# Side-chain swaps in a nanobody against a Tumebacillus protein

The target was the peptidoglycan binding-like domain-containing protein from Tumebacillus.

Target sequence: MEAKMNINKAIHYLEAKGFLVKGYGYPESDHLHSAQSFADQYRVLQGDYDTGMISPLQLVEVAEKMMH

Starting nanobody, numbered sequentially along the chain: QVQLVESGGALVQPGGSLRLSCAASGFLSNAVFVRWYRQAPGKEREWVAGMLLLFGLTSYEDSVKGRFTISRDDARNTVYLQMNSLKPEDTAVYYCNVLGRDEYWGQGTQVTVSS

This is the structural model for those sequences.
């Protein structure tokens, strides 16, 4: 059984590729630096490029596709 | 290896339209992002439009929003940038960029908007 990349690894992978990953809707209010891996939605940014809101599963799929 | 070839750049009058094409060998199977950038003389290259291929999500730089449309034709392995209501400020070399496991750039195509 193939293991999918967990959300923390996906975030780290995308950041290593030069993206900024912003999370939204996690348990503490939308405060800066908290538990990003528990966010409900994400944006992936690079310069002015912006994916718009994507789900945690979509974020993982993006990272997985880029890695393979 | 992926090769990108842009075409469609031309001289047009303000208010005109152009469609740029970016044809690629095999890029749709390995690509995650397809993006258009442009570079005017003496300026840095800037992002114009992009598509996250996995989900068909499009996004645009503010100055082109509503005038430019990125699209794809999977059967032709080609991505398009439809540019409407062109302004002199849109004059630049336009580059296609594909990013997945690796990053590829085309050679660029010149768009000139002049009265």
């Amino acid at each position: 059984m193939e293991a999918k990349m967990n959300i923390n690894k996906a975030i780290h992978y995308l950041e290593a590729k030069g993206f900024l990953v912003k999370g939204y809707g996690y348990p503490e209010s939308d405060h800066l630096h908290s538990a990003q891996s528990f966010a409900d939605q994400y944006r992936v940014l690079q310069g002015d490029y912006d994916t718009g809101m994507i789900s945690p599963l979509q974020l993982v799929e993006v990272a997985e596709k880029m890695m393979h | 290896q992926v090769q990108l070839v842009e075409s469609g750049g031309a001289l047009v009058q303000p208010g005109g339209s152009l469609r740029l094409s970016c044809a690629a060998s095999g890029f749709l199977s390995n690509a995650v992002f397809v993006r258009w950038y442009r570079q005017a003389p003496g300026k840095e290259r800037e992002w114009v439009a992009g598509m996250l291929l996995l989900f068909g999500l499009t996004s645009y730089e503010d100055s082109v929003k509503g005038r430019f449309t990125i699209s794809r034709d999977d059967a032709r392995n080609t991505v398009y940038l439809q540019m409407n209501s062109l302004k002199p400020e849109d004059t630049a070399v336009y580059y296609c960029n594909v990013l997945g496991r690796d990053e590829y750039w085309g050679q660029g195509t010149q768009v000139t908007v002049s009265s």

All structures and binding effects here were computed, and only experiments could confirm them.

## Leu52Phe and Leu99Ile

In the starting nanobody, the first baseline, CDR2 Leu52 lay against target Thr51 and Val62, and CDR3 Leu99 against target Phe19 and Met66. The mutant was predicted to bind far worse and was dropped. It had no reliable placement on the target, so its contacts could not be read. A phenyl ring may have been too bulky at position 52.

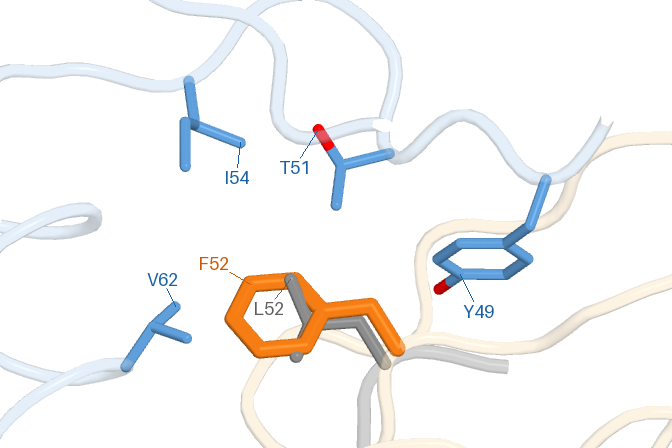
Leu52Phe near target Tyr49, Thr51, Ile54 and Val62, with the old side chain gray, the new one orange and target residues blue. Here and below, any dashes link polar atoms that lie close in one sampled model; some don't hold up in repeat predictions, and the text doesn't count them.

## Leu99Gln and Arg101Lys

In CDR3, Leu99 touched target Phe19 and Met66, while Arg101 only grazed target Lys17, Met66, Met67 and His68. Predicted binding improved, and this mutant became the baseline. Gln99 kept both of leucine's partners, and Lys101 formed a backbone hydrogen bond with target Lys17. That bond may have helped, though neither swap was tested alone.

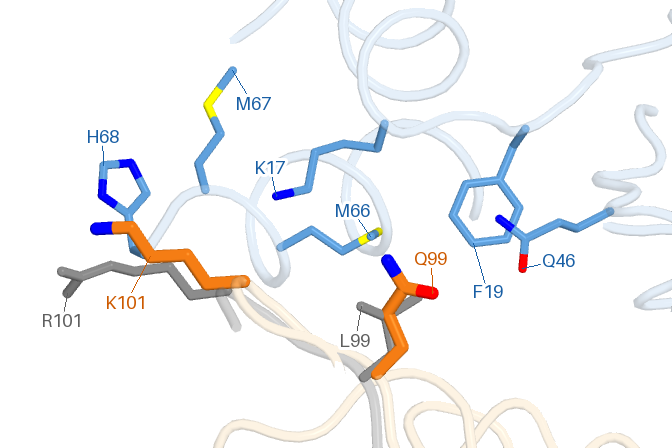
Leu99Gln and Arg101Lys with target Lys17, Phe19, Met66 and His68.

## Ala31Gln and Val32Trp

In CDR1, Ala31 brushed target Lys65, and Val32 rested against target Lys65 and Met66. The mutant ranked far lower, so the baseline stood. No convincing complex emerged, perhaps because tryptophan's large ring could not fit where valine had sat.

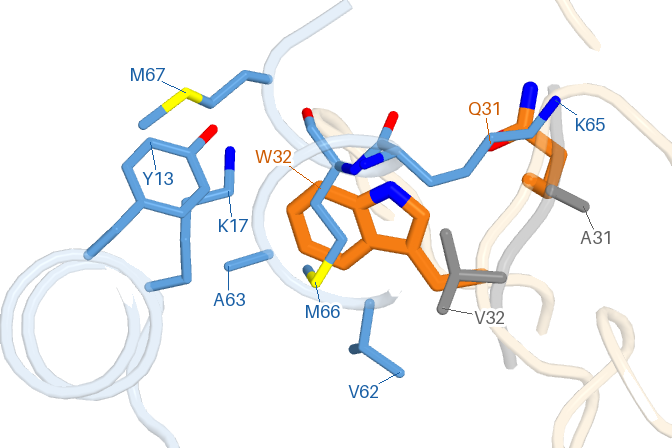
Ala31Gln and Val32Trp, overlaid on the earlier design's pose, near target Val62, Lys65 and Met66.

## Leu52Asn and Gln99Ile

Binder Leu52 contacted target Thr51 and Val62, and binder Gln99 contacted target Phe19 and Met66. The pair of swaps was predicted to be very harmful and was discarded. The binding geometry became uncertain. Polar asparagine may have replaced leucine's hydrophobic contact poorly, but Ile99, shared with the first mutant, was also a suspect.

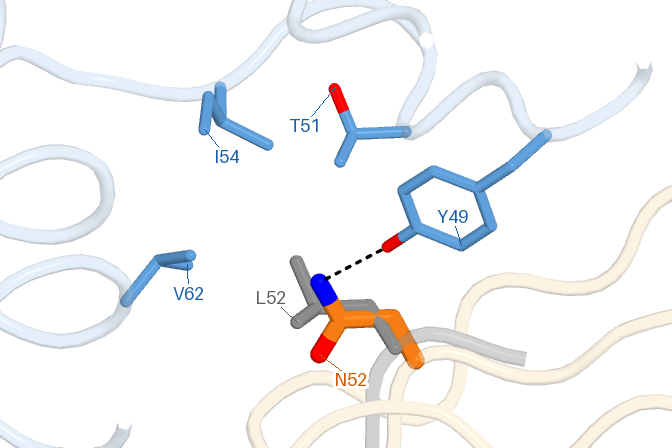
Leu52Asn beside target Tyr49, Thr51, Ile54 and Val62.

## Gly50Asp and Leu52Gly

In CDR2, Gly50 lightly touched target Tyr49, and Leu52 met target Thr51 and Val62. Predicted binding was greatly reduced, and neither swap was kept. There was no dependable structure to inspect. Glycine at 52 removed a contacting side chain, while aspartate may have brought a negative charge too near target Asp50.

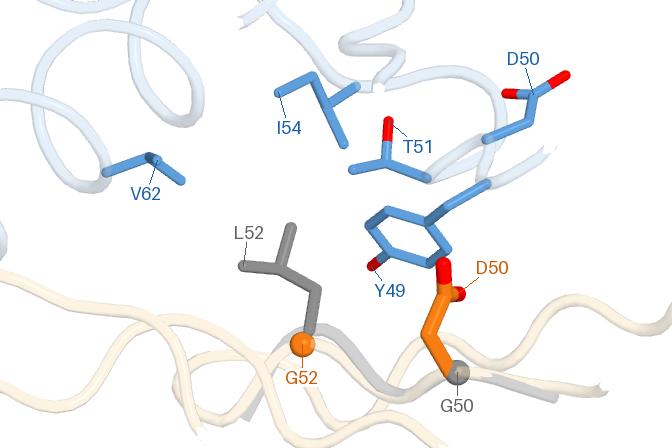
Gly50Asp and Leu52Gly, overlaid on the earlier design's pose, near target Tyr49, Asp50, Thr51 and Val62.

## Phe55Ile and Leu57Lys

Further along CDR2, Phe55 leaned on target Gln58 and Glu61, while Leu57 skimmed target Thr51, Met53 and Ile54. Predicted binding was essentially unchanged, and the baseline stayed. Ile55 kept only target Gln58, Lys57 settled against target Gly52 and Ile54, and binder Val32 gained target Val62. The gains and the loss may have cancelled out.

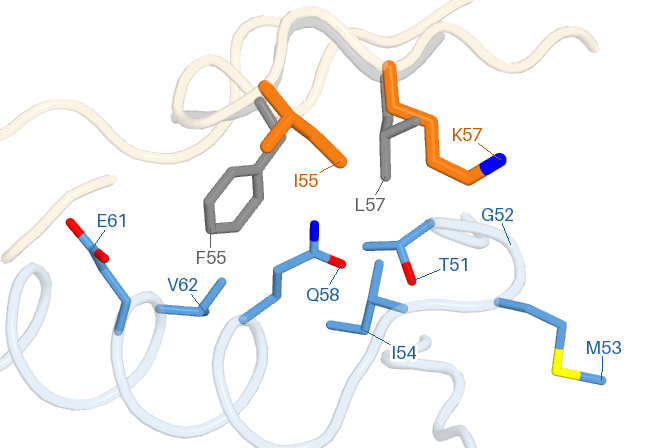
Phe55Ile and Leu57Lys with target Gly52, Ile54, Gln58 and Glu61.

## Phe33Asn and Leu54Ile

CDR1 Phe33 reached target Phe19, Tyr49, Thr51, Val62 and Met66, and CDR2 Leu54 touched target Val62 and Lys65. This mutant was predicted to bind much worse and was set aside. Its position on the target was unresolved. Small, polar asparagine probably suited this largely hydrophobic patch poorly, although isoleucine's different branching could also have mattered.

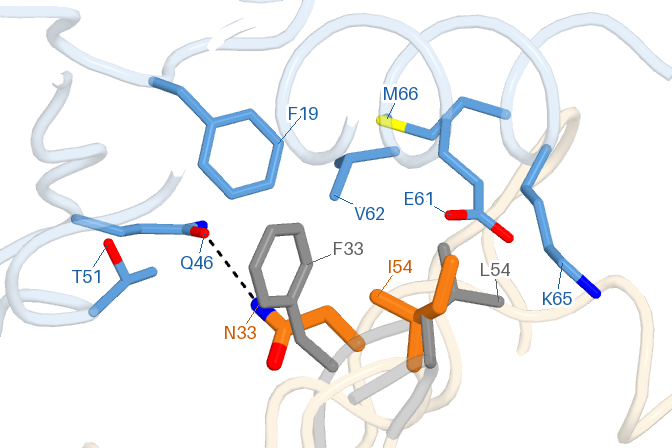
Phe33Asn and Leu54Ile among target Phe19, Thr51, Val62, Lys65 and Met66.

## Ala31Phe and Thr58Pro

CDR1 Ala31 made only glancing contact with target Lys65, and CDR2 Thr58 had no lasting target partner. The mutant ranked higher and became the baseline. Phe31 and Pro58 touched the target no more than their predecessors had. Elsewhere, binder Val32 gained target Val62, and framework Trp47 gained a backbone hydrogen bond with target Asp48. The benefit may have been indirect, arising from a change in loop shape.

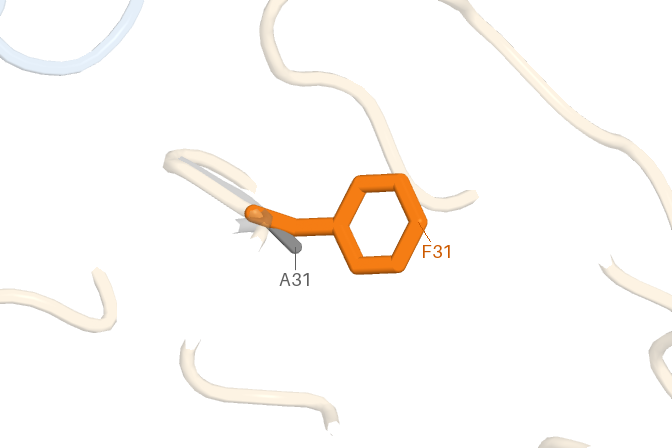
Ala31Phe, with no target residue close enough to be drawn.

## Leu52Pro and Gly100Ser

Binder Leu52 still sat against target Thr51 and Val62, while CDR3 Gly100 just reached target Met66. Predicted binding fell sharply, and the swaps were dropped. No trustworthy bound arrangement was found. Proline may have distorted CDR2, or serine may have restricted a backbone turn that glycine allowed.

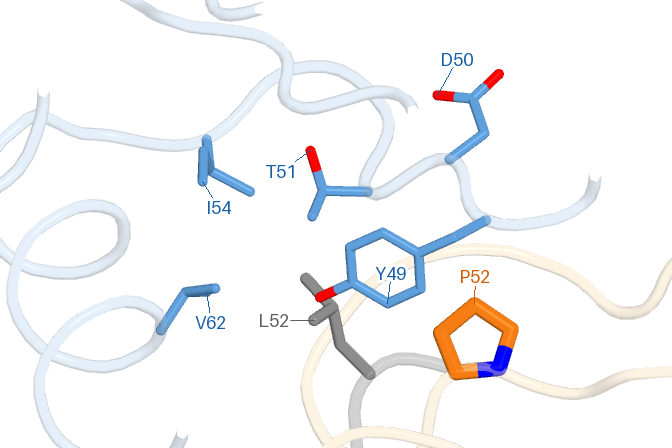
Leu52Pro near target Tyr49, Thr51, Ile54 and Val62.

## Asn30Lys and Val32Ile

In CDR1, Asn30 grazed target Lys65, and Val32 nestled among target Val62, Lys65 and Met66. The mutant ranked much lower and was not kept. It could not be placed reliably. The new lysine may have repelled target Lys65, or position 32 may have lacked room for anything larger than valine, consistent with the tryptophan mutant.

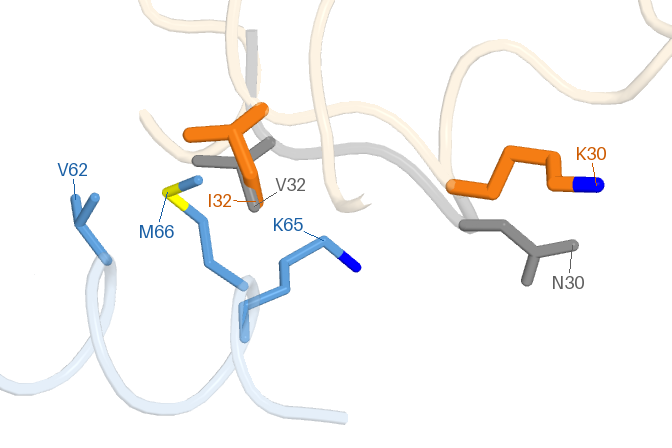
Asn30Lys and Val32Ile with target Val62, Lys65 and Met66.

## Val34Ala and Leu57Lys

CDR1 Val34 had no persistent target contact, and CDR2 Leu57 brushed target Thr51, Met53 and Ile54. Together the swaps were predicted to be helpful, and both entered the baseline. Lys57 hydrogen-bonded to the backbone of target Thr51 and lay along target Ile54. Ala34 stayed off the interface, and binder Leu52 lost target Val62.

Lysine's long stem and polar tip plausibly suited this target loop. However, it had brought no net gain alongside Phe55Ile, so its partner swap seemed to matter.

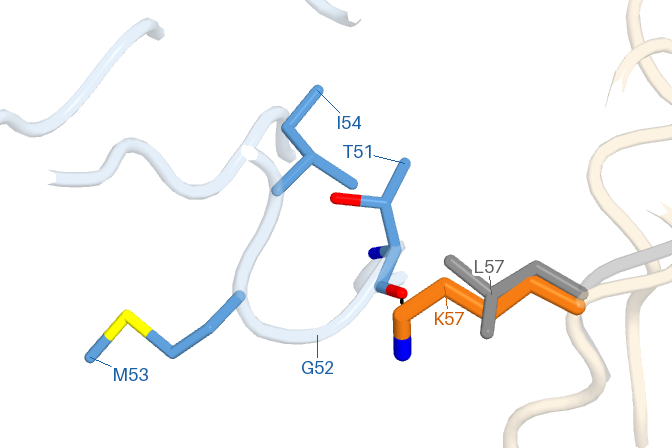
Leu57Lys beside target Thr51, Gly52, Met53 and Ile54.

## Arg35Gly and Lys57Arg

CDR1 Arg35 hydrogen-bonded to target Gln46 and rested on target Tyr49, while binder Lys57 engaged target Thr51 and Ile54. The mutant was predicted to bind far worse, leaving the baseline in place. It yielded no credible complex. Removing the Arg35 side chain was a likely cause, though the broader tip of Arg57 might also have fitted badly.

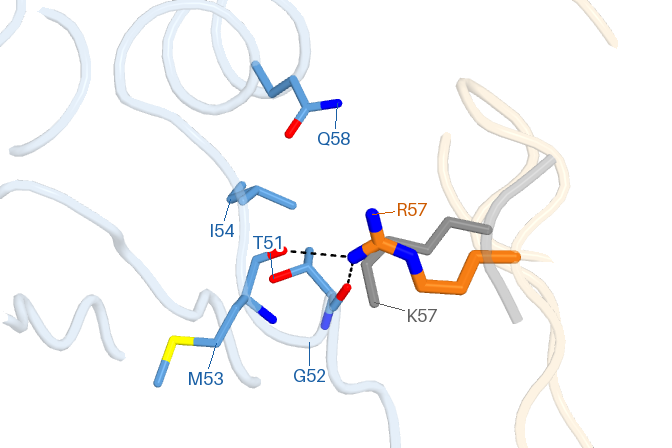
Lys57Arg near target Thr51, Gly52, Ile54 and Gln58.

## Leu52His and Lys101Tyr

Binder Leu52 now touched only target Thr51, while binder Lys101 had its backbone hydrogen bond with target Lys17 and also met target His68. The swaps were predicted to be strongly harmful and were discarded. The binding mode was unclear. Histidine may have been too polar or rigid to replace leucine, but its effect could not be separated from tyrosine's.

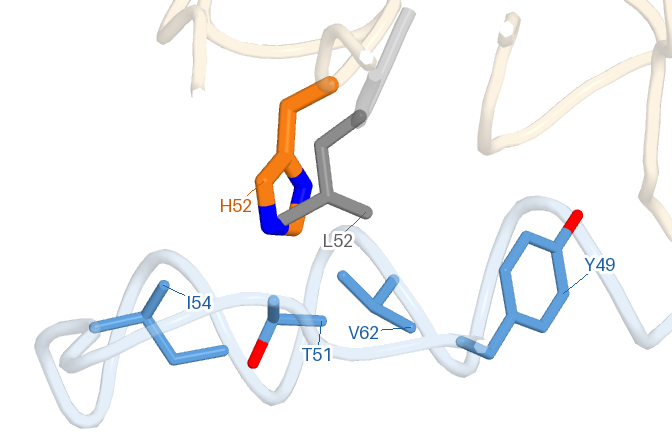
Leu52His with target Tyr49, Thr51, Ile54 and Val62.

## Phe33Ile and Arg35Tyr

Binder Phe33 contacted target Phe19, Tyr49 and Met66, and binder Arg35 engaged target Gln46 and Tyr49. The mutant ranked far lower and was dropped. Both new residues kept those partners, including a hydrogen bond to Gln46, so the local contacts did not explain the result.

Elsewhere, binder Trp47 and Lys57 lost their hydrogen bonds, and binder Gln99 lost target Phe19. Binder Leu52, Lys57 and Ser59 gained contact with target Val62, Gly52 and Tyr49, respectively. The interface may have shifted into a poorer fit.

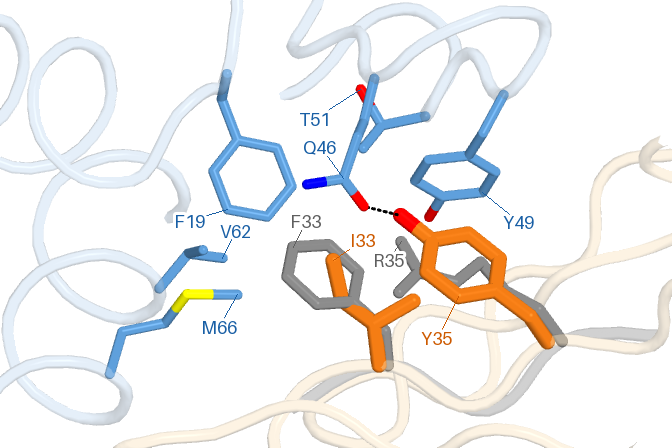
Phe33Ile and Arg35Tyr among target Phe19, Gln46, Tyr49 and Met66.

## Ser59Leu and Gly100Val

CDR2 Ser59 hydrogen-bonded to the backbone of target Asp50, and CDR3 Gly100 skimmed target Met66. Predicted binding was greatly reduced, so the baseline held. No bound structure could be trusted. Leucine lacked serine's hydrogen-bonding hydroxyl, and either larger side chain may have caused crowding.

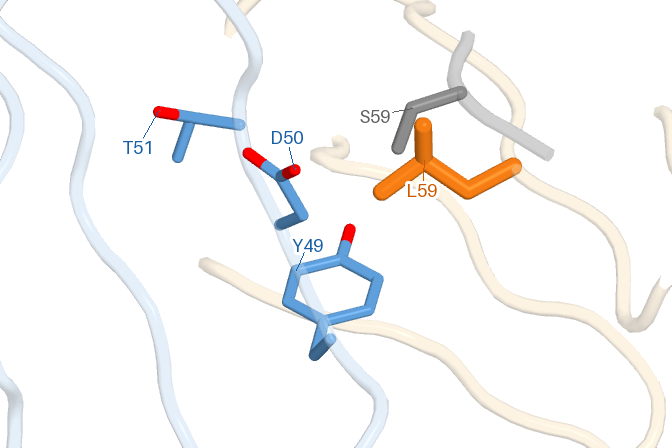
Ser59Leu beside target Tyr49, Asp50 and Thr51.

## Leu54Arg and Gln99Leu

Binder Leu54 lay against target Glu61, Val62 and Lys65, and binder Gln99 against target Phe19 and Met66. The mutant was predicted to bind much worse and was not retained. Its placement was uncertain. Because Leu99 had been accommodated in the starting design, suspicion fell more on Arg54, whose charge may have been unwelcome beside target Val62 and Lys65.

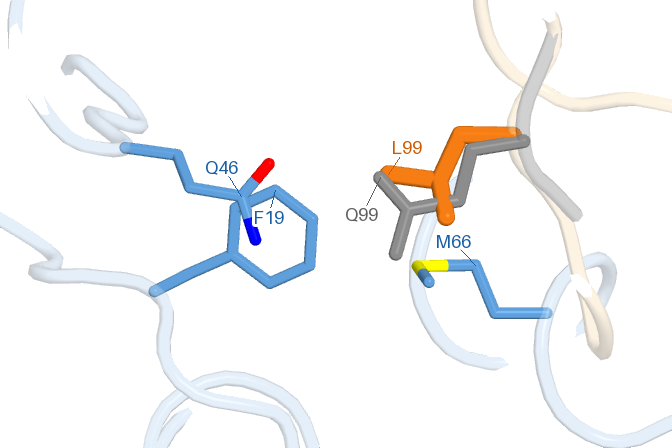
Gln99Leu, overlaid on the earlier design's pose, near target Phe19, Gln46 and Met66.

## The design with Ala31Phe, Val34Ala, Leu57Lys, Thr58Pro, Leu99Gln and Arg101Lys

The best design carried these six swaps. It was predicted to bind far better than the starting nanobody, with moderate confidence in its modelled interface.

Final sequence: QVQLVESGGALVQPGGSLRLSCAASGFLSNFVFARWYRQAPGKEREWVAGMLLLFGKPSYEDSVKGRFTISRDDARNTVYLQMNSLKPEDTAVYYCNVQGKDEYWGQGTQVTVSS

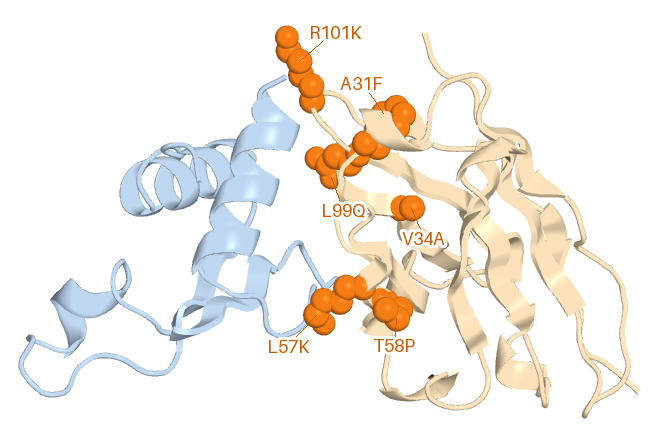
The whole final complex, with the target pale blue, the binder pale orange and side chains that differ from the start as orange spheres.

## What this target wanted from a binder

The predictions favored a hydrophobic center: aromatic binder Phe33 against target Phe19, Tyr49 and Met66, with compact Val32, Leu54 and Phe55 of the binder along the helix bearing target Val62. Binder position 99 accepted polar glutamine beside target Phe19 and Met66.

Around this center, they favored hydrogen bonds from a long Arg35 to target Gln46, and from Lys57 and a small Ser59 to the backbone of target Thr51 and Asp50. Backbone hydrogen bonds also linked binder Ser29, Trp47 and Lys101 with target Lys65, Asp48 and Lys17, respectively.

Since swaps always came in pairs, warnings about single positions remained inferences. The predictions favored keeping binder Leu52, as every mutant that replaced it ranked far lower. They also argued against enlarging binder Val32 or Gly100, replacing Phe33, Arg35, Leu54 or Ser59, and putting isoleucine at position 99.